Side-chain changes in a nanobody against an Enterobacter gp53-like protein

A glutamate in a loop was the only acidic residue at this site on the target, a gp53-like domain-containing protein from the Enterobacter cloacae complex. The rest of the site consisted of strands and the loops beside them. The binder was a 124-residue nanobody with three binding loops, CDR1 to CDR3.

Target sequence: MAGYIFPFLAAKKMLLQWGLLTGASNYSFKFPIAFPVGGLCLVAMAHTTDSADVSMVTMTNGFIRDKTSAFALCARTVNGVQQPFERSVYWVAVGY

Starting nanobody: QVQLVESGGGLVQPGGSLRLSCAASGFTEDFGYMGWFRQDPGKEREFVAALNLYVGVAAYADSVKGRFTISRDNAKNTLYLQMNNPKPEDTAVYYCARAFFATNVRSSDEYDYWGQGTQVTVSS

Structure prediction before any mutation:
């Protein structure tokens, strides 16, 4: 572990990770690989097959908790009322 | 040391009610999940319900939705499963379980801590 990572900490080394969360509307999960320094960005998208219902808006949110873990959720707004929405959630995280 | 102890199992009539309890001790962190699984002999544990401890939002198996309710006491050391209108197919050993992290919340493989189980028998 002496080569490219530690001599060039200000340099261009990024870790990109991704996965799928299932079985709930709210997720506390571990990254497959702990970020050495920390996560920069978490992007999440609900796995939804189809909806032409303009009265329903599906949304995801989340945050990186620490180097090893994150939180994500899926919710929907139906006619202006926000509620939890059980959906699988795809996620991507980048950090260093 | 971390421990989960179930109680409240027993014999119940169809259409009646029963409340299971799970006393949790030794946990210092209050995030992740607590849940209930059930098992018939020789089968894998089946998901019943889970509660996200941080947000207080529950997930239920379709077979129990509307009949069972998962909750936790204000002191955050006892998890409950309220079983209303039980059916003979709900007969099983019920296990309390705890996970801090899960990618599939309904998978028993994701839960790291388990109680000893409590038998629920719904008479036919």
């Amino acid at each position: 572990m002496a080569g490219y990572i530690f001599p060039f900490l200000a340099a261009k080394k990024m870790l990109l990770q991704w996965g799928l969360l299932t079985g709930a509307s709210n997720y506390s999960f571990k990254f497959p690989i702990a970020f050495p320094v920390g996560g920069l960005c978490l992007v999440a998208m609900a796995h939804t097959t189809d909806s032409a219902d303009v009265s329903m808006v599906t949304m995801t949110n989340g945050f990186i908790r620490d180097k090893t873990s994150a939180f994500a959720l899926c919710a929907r707004t139906v006619n202006g009322v926000q509620q939890p929405f059980e959906r699988s959630v795809y996620w991507v995280a980048v950090g260093y | 040391q971390v421990q989960l102890v179930e109680s409240g199992g027993g014999l119940v009539q169809p259409g009646g009610s029963l409340r299971l309890s799970c006393a949790a001790s030794g946990f210092t962190e209050d995030f992740g999940y607590m849940g209930w699984f059930r098992q018939d002999p020789g089968k894998e544990r089946e998901f019943v319900a889970a509660l996200n401890l941080y947000v207080g939002v529950a997930a239920y198996a379709d077979s129990v939705k509307g009949r069972f309710t998962i909750s936790r006491d204000n002191a955050k050391n006892t998890l409950y499963l309220q079983m209303n209108n039980p059916k003979p197919e709900d007969t099983a050993v019920y296990y309390c379980a705890r996970a801090f992290f899960a990618t599939n919340v309904r998978s028993s493989d994701e839960y790291d801590y388990w109680g000893q189980g409590t038998q629920v028998t719904v008479s036919s």

All structures and effects reported here were computed by structure prediction, and none was measured. Residues were numbered sequentially along each chain, not by an antibody scheme. Each candidate was made from the running best, initially the starting nanobody, and compared with it. Residues belong to the binder unless assigned to the target.

1. V57→F + T103→I. V57 in CDR2 rested against target P84, while T103 in CDR3 touched target L21 and paired its backbone with that of target T22. This variant was predicted to engage the target far less strongly than the running best did. No reliable complex emerged, so the loss could not be traced to either change.

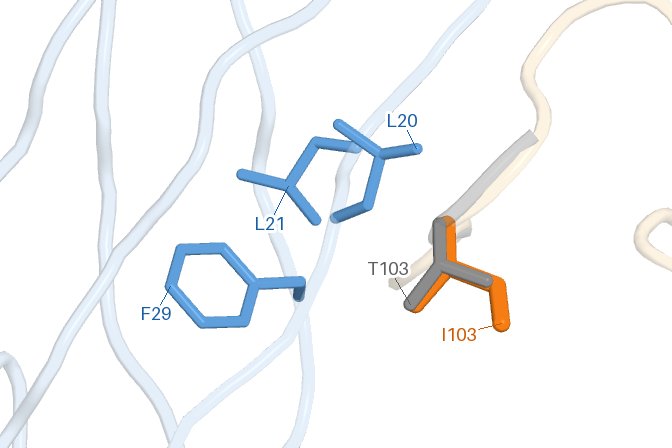
T103→I beside target L20, L21 and F29, with the old side chain gray, the new one orange and target residues blue. In every panel, a dashed line is a polar contact in that particular model; the discussion ignores those that don't recur across predictions.

2. N52→Q. N52 in CDR2 only grazed target N26, Y27 and F71. When the change was introduced, the modelled complex was much weaker, and the nanobody had no dependable placement. Glutamine keeps the amide but adds a methylene, which suggested that even this lightly touching position was sensitive to length.

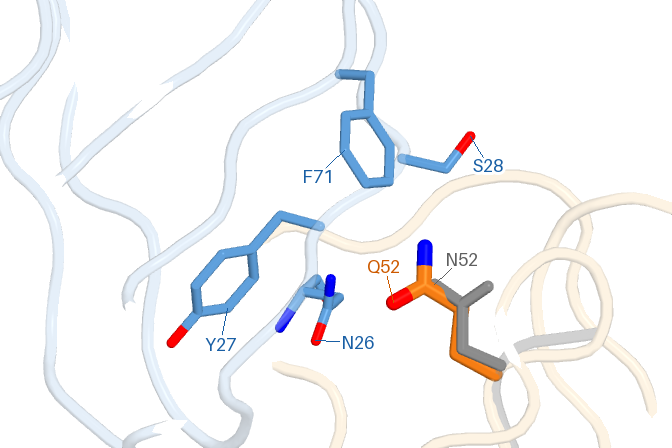
N52→Q beside target N26, Y27, S28 and F71.

3. F101→N + A102→N. In CDR3, the F101 ring lay against target S28, F29, K30 and S69, and A102 made a backbone-to-backbone hydrogen bond with target S28. The computed verdict was far worse, with no credible binding arrangement. A small amide may have been unable to cover the patch under the ring, or asparagine may have disturbed the pairing at 102.

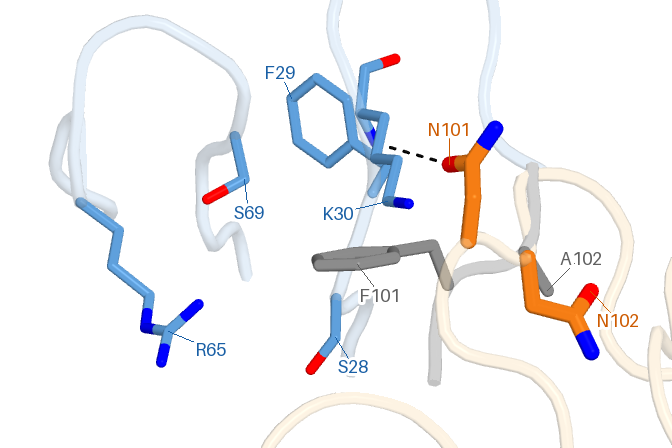
F101→N + A102→N beside target S28, F29, K30, R65 and S69.

4. F101→Y + N104→S. F101 covered target S28, F29, K30 and S69, and N104 in CDR3 hydrogen-bonded to target T22. The pair was judged a gain for predicted binding and became the running best. Y101 still met target F29, K30 and S69, and S104 kept the bond to target T22. Elsewhere, Y33 left target Y27 and F100 lost its backbone bond to target S28. Both changes preserved the local chemistry, but the contacts did not explain the gain or show which produced it.

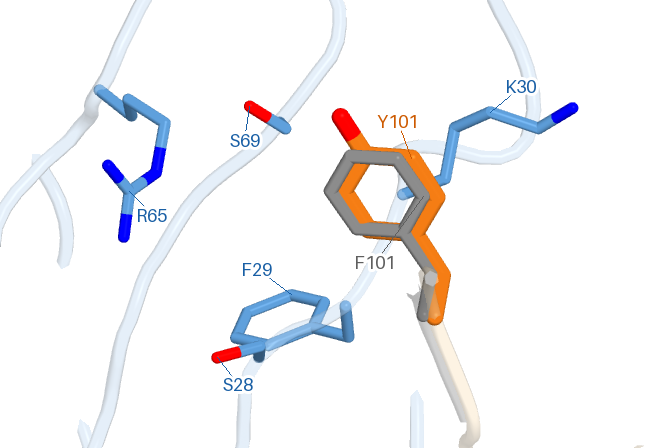
F101→Y beside target S28, F29, K30, R65 and S69.

5. E29→D + A59→Y. E29 in CDR1 had no persistent target contact, and A59 in CDR2 touched target A24. This variant was predicted to engage the target about as strongly as the running best did, and it was not kept. D29 formed a salt bridge with target R65, and F31 settled against target S28 and A70, bonding to the former through its backbone. Y59 reached target A24, S25 and E86 and hydrogen-bonded to the backbone of target N26, while N52 stopped packing against that residue. The added contacts brought no net benefit, possibly because the changes offset each other.

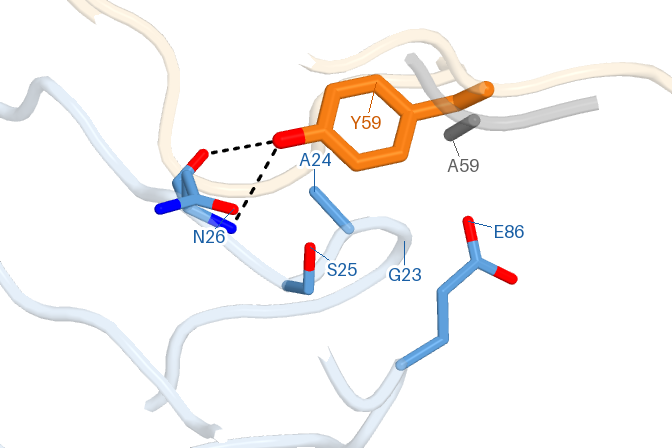
A59→Y beside target G23, A24, S25, N26 and E86.

6. Y33→F + V55→S. Y33 in CDR1 lay against target S28 and hydrogen-bonded to the backbone of target N26 and S28. V55 in CDR2 touched target N26 and F71. With both changes, the modelled complex was much weaker and its geometry uncertain. Removing the tyrosine hydroxyl or putting a polar group beside the target's F71 ring could each have been costly.

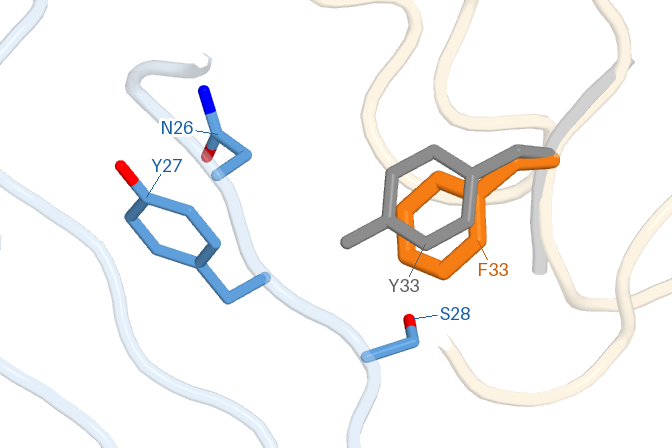
Y33→F, overlaid on the earlier design's pose, beside target N26, Y27 and S28.

7. N52→Q + A58→G. In the running best, N52 lay against target N26 and hydrogen-bonded to its backbone, while A58 in CDR2 made no lasting contact. The computed verdict was worse. Q52 still touched target N26 but lacked the bond, and G58 stayed out of contact. F100 regained its bond to target S28, but Y33, Y54 and V55 lost packing against target S28, F63 and F71, respectively. The longer amide may have unsettled its neighbours.

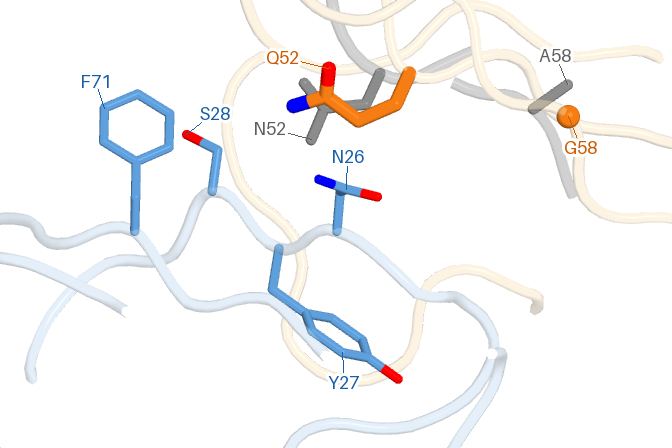
N52→Q + A58→G beside target N26, Y27, S28 and F71.

8. F31→Y + R106→Y. F31 in CDR1 only brushed target R65. R106 in CDR3 lay against target G23, hydrogen-bonded to its backbone and formed a salt bridge with target E86. The pair was judged a large loss for predicted binding, and no trustworthy complex was obtained. Losing the positive charge opposite the glutamate was a plausible cause, though this candidate did not isolate it.

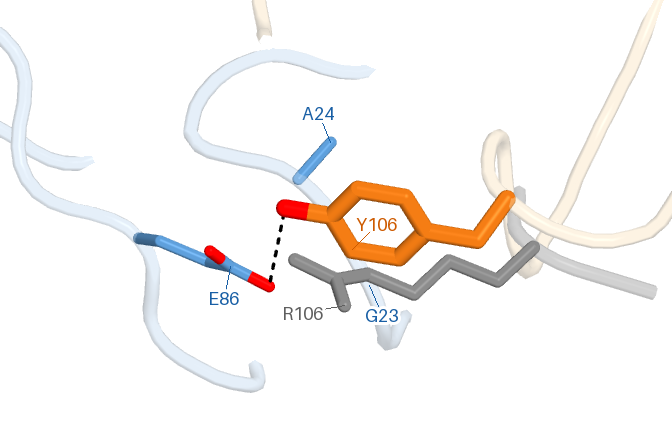
R106→Y beside target G23, A24 and E86.

9. N52→Q. This change was now made alone in the running best, where N52 touched target N26 and bonded to its backbone. The variant was predicted to engage the target far less strongly. Q52 kept the touch without the bond, Y33 lost its packing on target S28, and Y54 left target F63 and F71. Together with candidates 2 and 7, this suggested that asparagine's shorter reach suited the position.

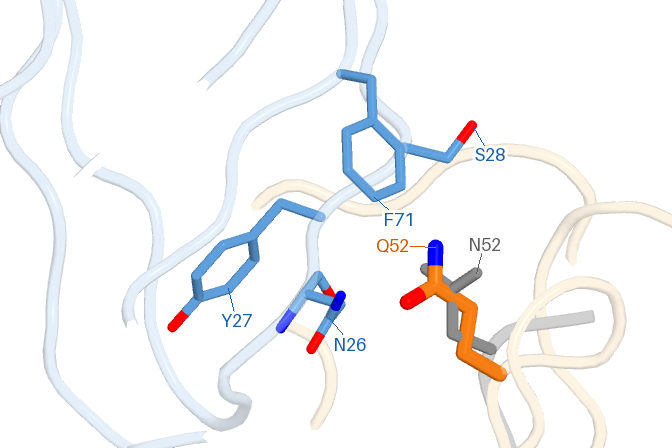
N52→Q beside target N26, Y27, S28 and F71.

10. G32→N + V57→N. G32 in CDR1 made only glancing contact with target S28, and V57 rested against target N26 and P84. When these changes were introduced, the modelled complex was much weaker, with no settled arrangement. A side chain at 32 may have crowded the loop, or a polar amide at 57 may have been a poor partner for the target's proline ring.

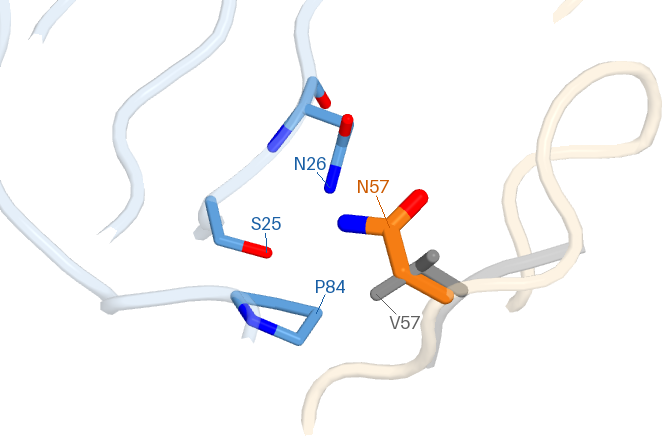
V57→N, overlaid on the earlier design's pose, beside target S25, N26 and P84.

11. V55→I. V55 sat against target N26 and F71. The computed verdict was worse. I55 retained the contact with target N26 but lost the one with target F71. Both side chains are nonpolar and branched, so the penalty probably came from the fit of the extra carbon.

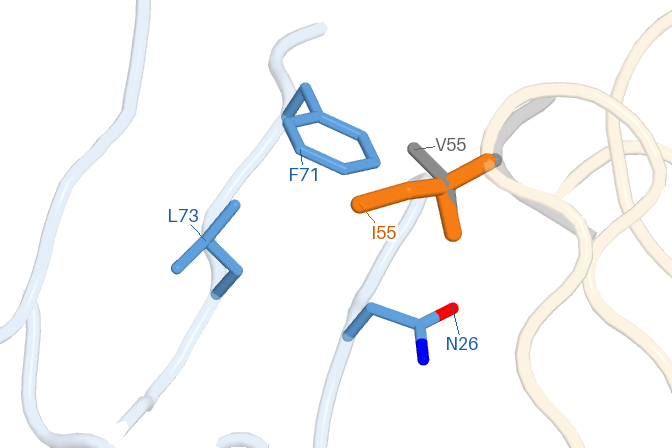
V55→I beside target N26, F71 and L73.

12. Y54→I + S104→V. Y54 in CDR2 lay against the rings of target F63 and F71, and S104 hydrogen-bonded to target T22. The pair was judged a loss for predicted binding. I54 made no persistent contact, and V104, lacking a hydroxyl, only grazed target T22. N52, V55 and A59 also lost packing, although F100 recovered its bond to target S28. Either the missing ring or the missing polar group could have been responsible.

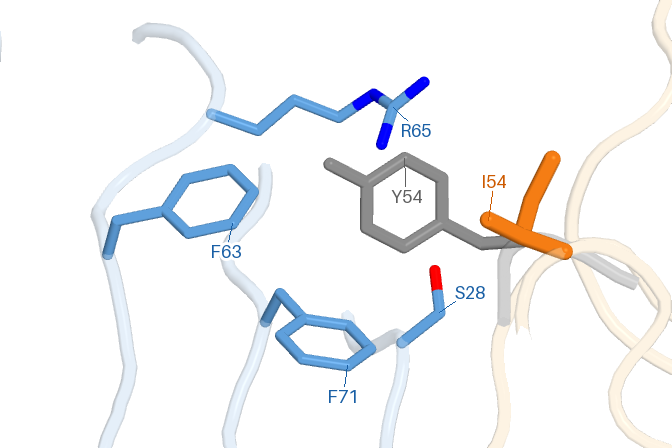
Y54→I beside target S28, F63, R65 and F71.

13. T103→Y. T103 touched target L21 and paired its backbone with target T22. This variant was predicted to engage the target more strongly than the running best did, and replaced it. Y103 kept both contacts, reached target F29 and hydrogen-bonded to the backbone of target K30. Y33 regained target Y27 but lost its bond to target N26, and F100 bonded to target S28 again. The long, polar-tipped ring probably helped by reaching the neighbouring target strand.

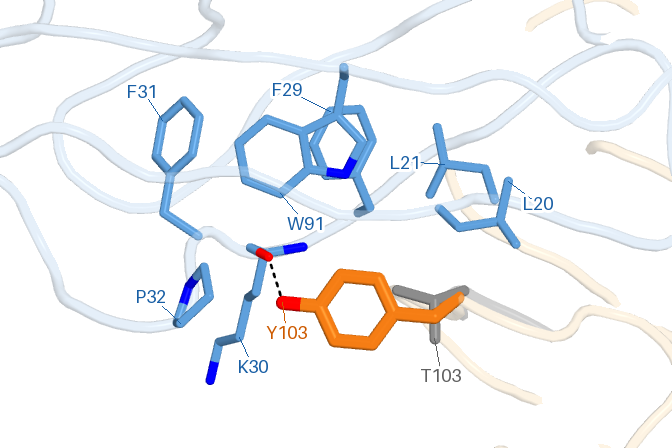
T103→Y beside target L20, L21, F29, K30, F31, P32 and W91.

14. R106→M. R106 bridged to target E86, lay against target G23 and bonded to its backbone. When methionine was introduced, the modelled complex was much weaker. M106 still touched target G23 but made neither polar interaction, and a new salt bridge from K65 to target E86 did not make up the loss. This single change suggested that a long side chain was insufficient without arginine's charged, hydrogen-bonding tip.

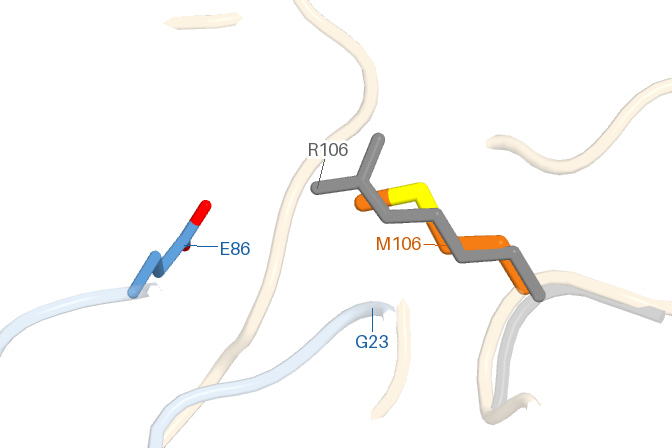
R106→M beside target G23 and E86.

15. A59→L + R106→S. A59 touched target A24, and R106 held target G23 and E86. The computed verdict was far worse, and the nanobody could not be placed reliably. Serine is short and uncharged, so the result agreed with the other replacements at 106. The effect of leucine remained unknown.

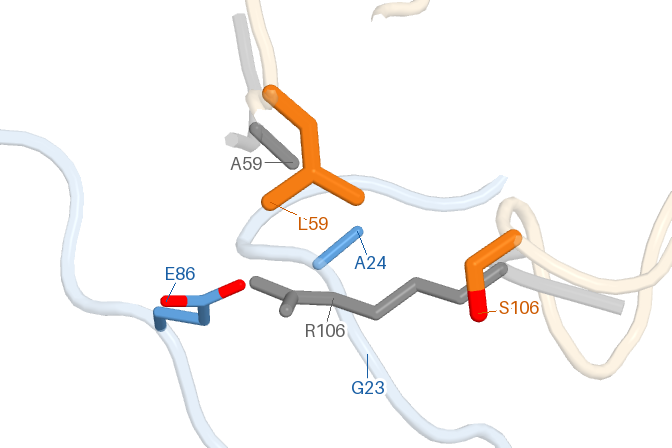
A59→L + R106→S beside target G23, A24 and E86.

16. E29→D + Y103→T. E29 had no lasting contact, whereas Y103 touched target L21 and F29 and bonded to the backbone of target T22 and K30. The pair was judged a gain for predicted binding and was carried forward. D29 bridged to target R65, and F31 again packed on target S28 and A70 and bonded to target S28. T103 kept only target L21 and T22, and N52 and F100 each lost a hydrogen bond. This design differed from candidate 4 only by E29→D, so the shorter acid appeared beneficial, perhaps by drawing CDR1 onto the target. By extension, A59→Y had probably masked that benefit in candidate 5.

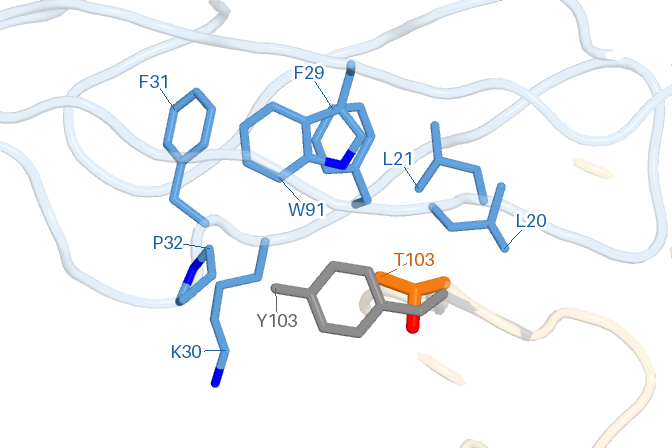
Y103→T beside target L20, L21, F29, K30, F31, P32 and W91.

17. Y101→W + S104→P. Y101 covered target F29, K30 and S69, and S104 bonded to target T22. This variant was predicted to engage the target far less strongly than the running best did, and gave no convincing complex. Proline lacks the hydroxyl and constrains the backbone, which may have disrupted pairing on either side of it. Tryptophan may also have been too bulky.

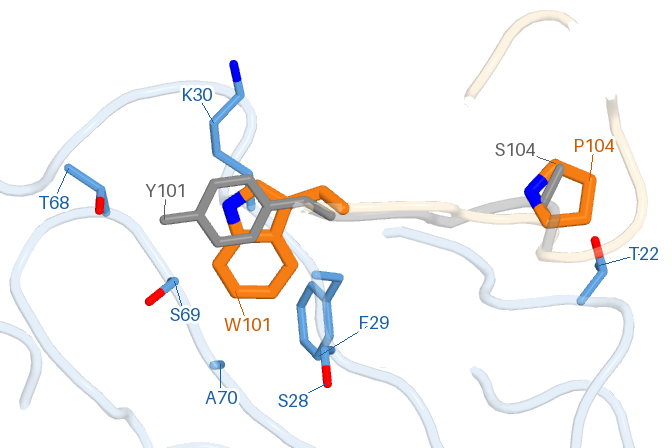
Y101→W + S104→P, overlaid on the earlier design's pose, beside target T22, S28, F29, K30, T68, S69 and A70.

18. F31→Y + Y101→S. F31 lay against target S28, R65, A70 and F71 and bonded to target S28 through its backbone. Y101 covered target F29, K30 and S69. With both changes, the modelled complex was weaker. Y31 kept target S28 and R65, traded packing on target A70 and F71 for target S69, and bonded to the backbone of target F29 and A70. S101 touched only target F29. Losing the ring at 101 may have outweighed the new bonds, though the changes were not separated.

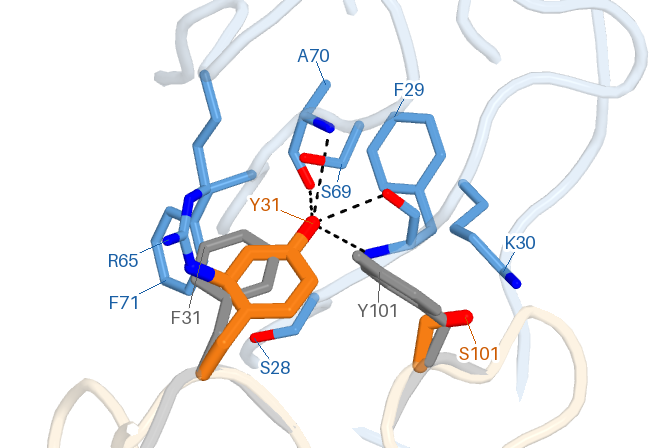
F31→Y + Y101→S beside target S28, F29, K30, R65, S69, A70 and F71.

The overall best design was candidate 16, which carried E29→D + F101→Y + N104→S. It was predicted to bind far better than the starting nanobody, with a confidently modelled interface.

Final nanobody: QVQLVESGGGLVQPGGSLRLSCAASGFTDDFGYMGWFRQDPGKEREFVAALNLYVGVAAYADSVKGRFTISRDNAKNTLYLQMNNPKPEDTAVYYCARAFYATSVRSSDEYDYWGQGTQVTVSS

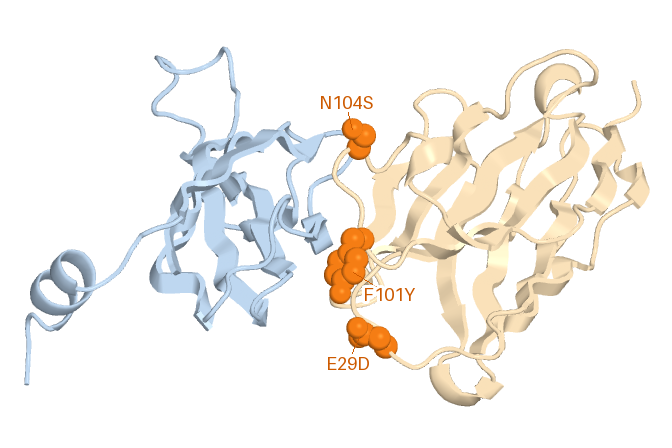
The whole final complex, with the target pale blue, the binder pale orange and side chains that differ from the start shown as orange spheres.

The predictions favored a binder with CDR3 backbone bonds from A102 to target S28 and from T103 and V105 to target T22, together with two salt bridges: arginine at 106 to target E86 and aspartate at 29 to target R65. Single changes also supported asparagine at 52 beside target N26 and valine at 55 against target F71. Position 103 accommodated threonine or tyrosine, although tyrosine was never tried together with D29.

Paired changes gave more tentative support to tyrosine or phenylalanine at 101 over target F29 and K30, a small hydrogen-bonding residue at 104, tyrosine at 33 along the target backbone, and aromatic rings at 31 and 54 near target F71. They also favored keeping G32, V57 and A59 compact. The changes to avoid on this computed evidence were removing the charge at 106, lengthening 52 or 55 by even one carbon, and probably placing a small polar residue at 101 or proline at 104.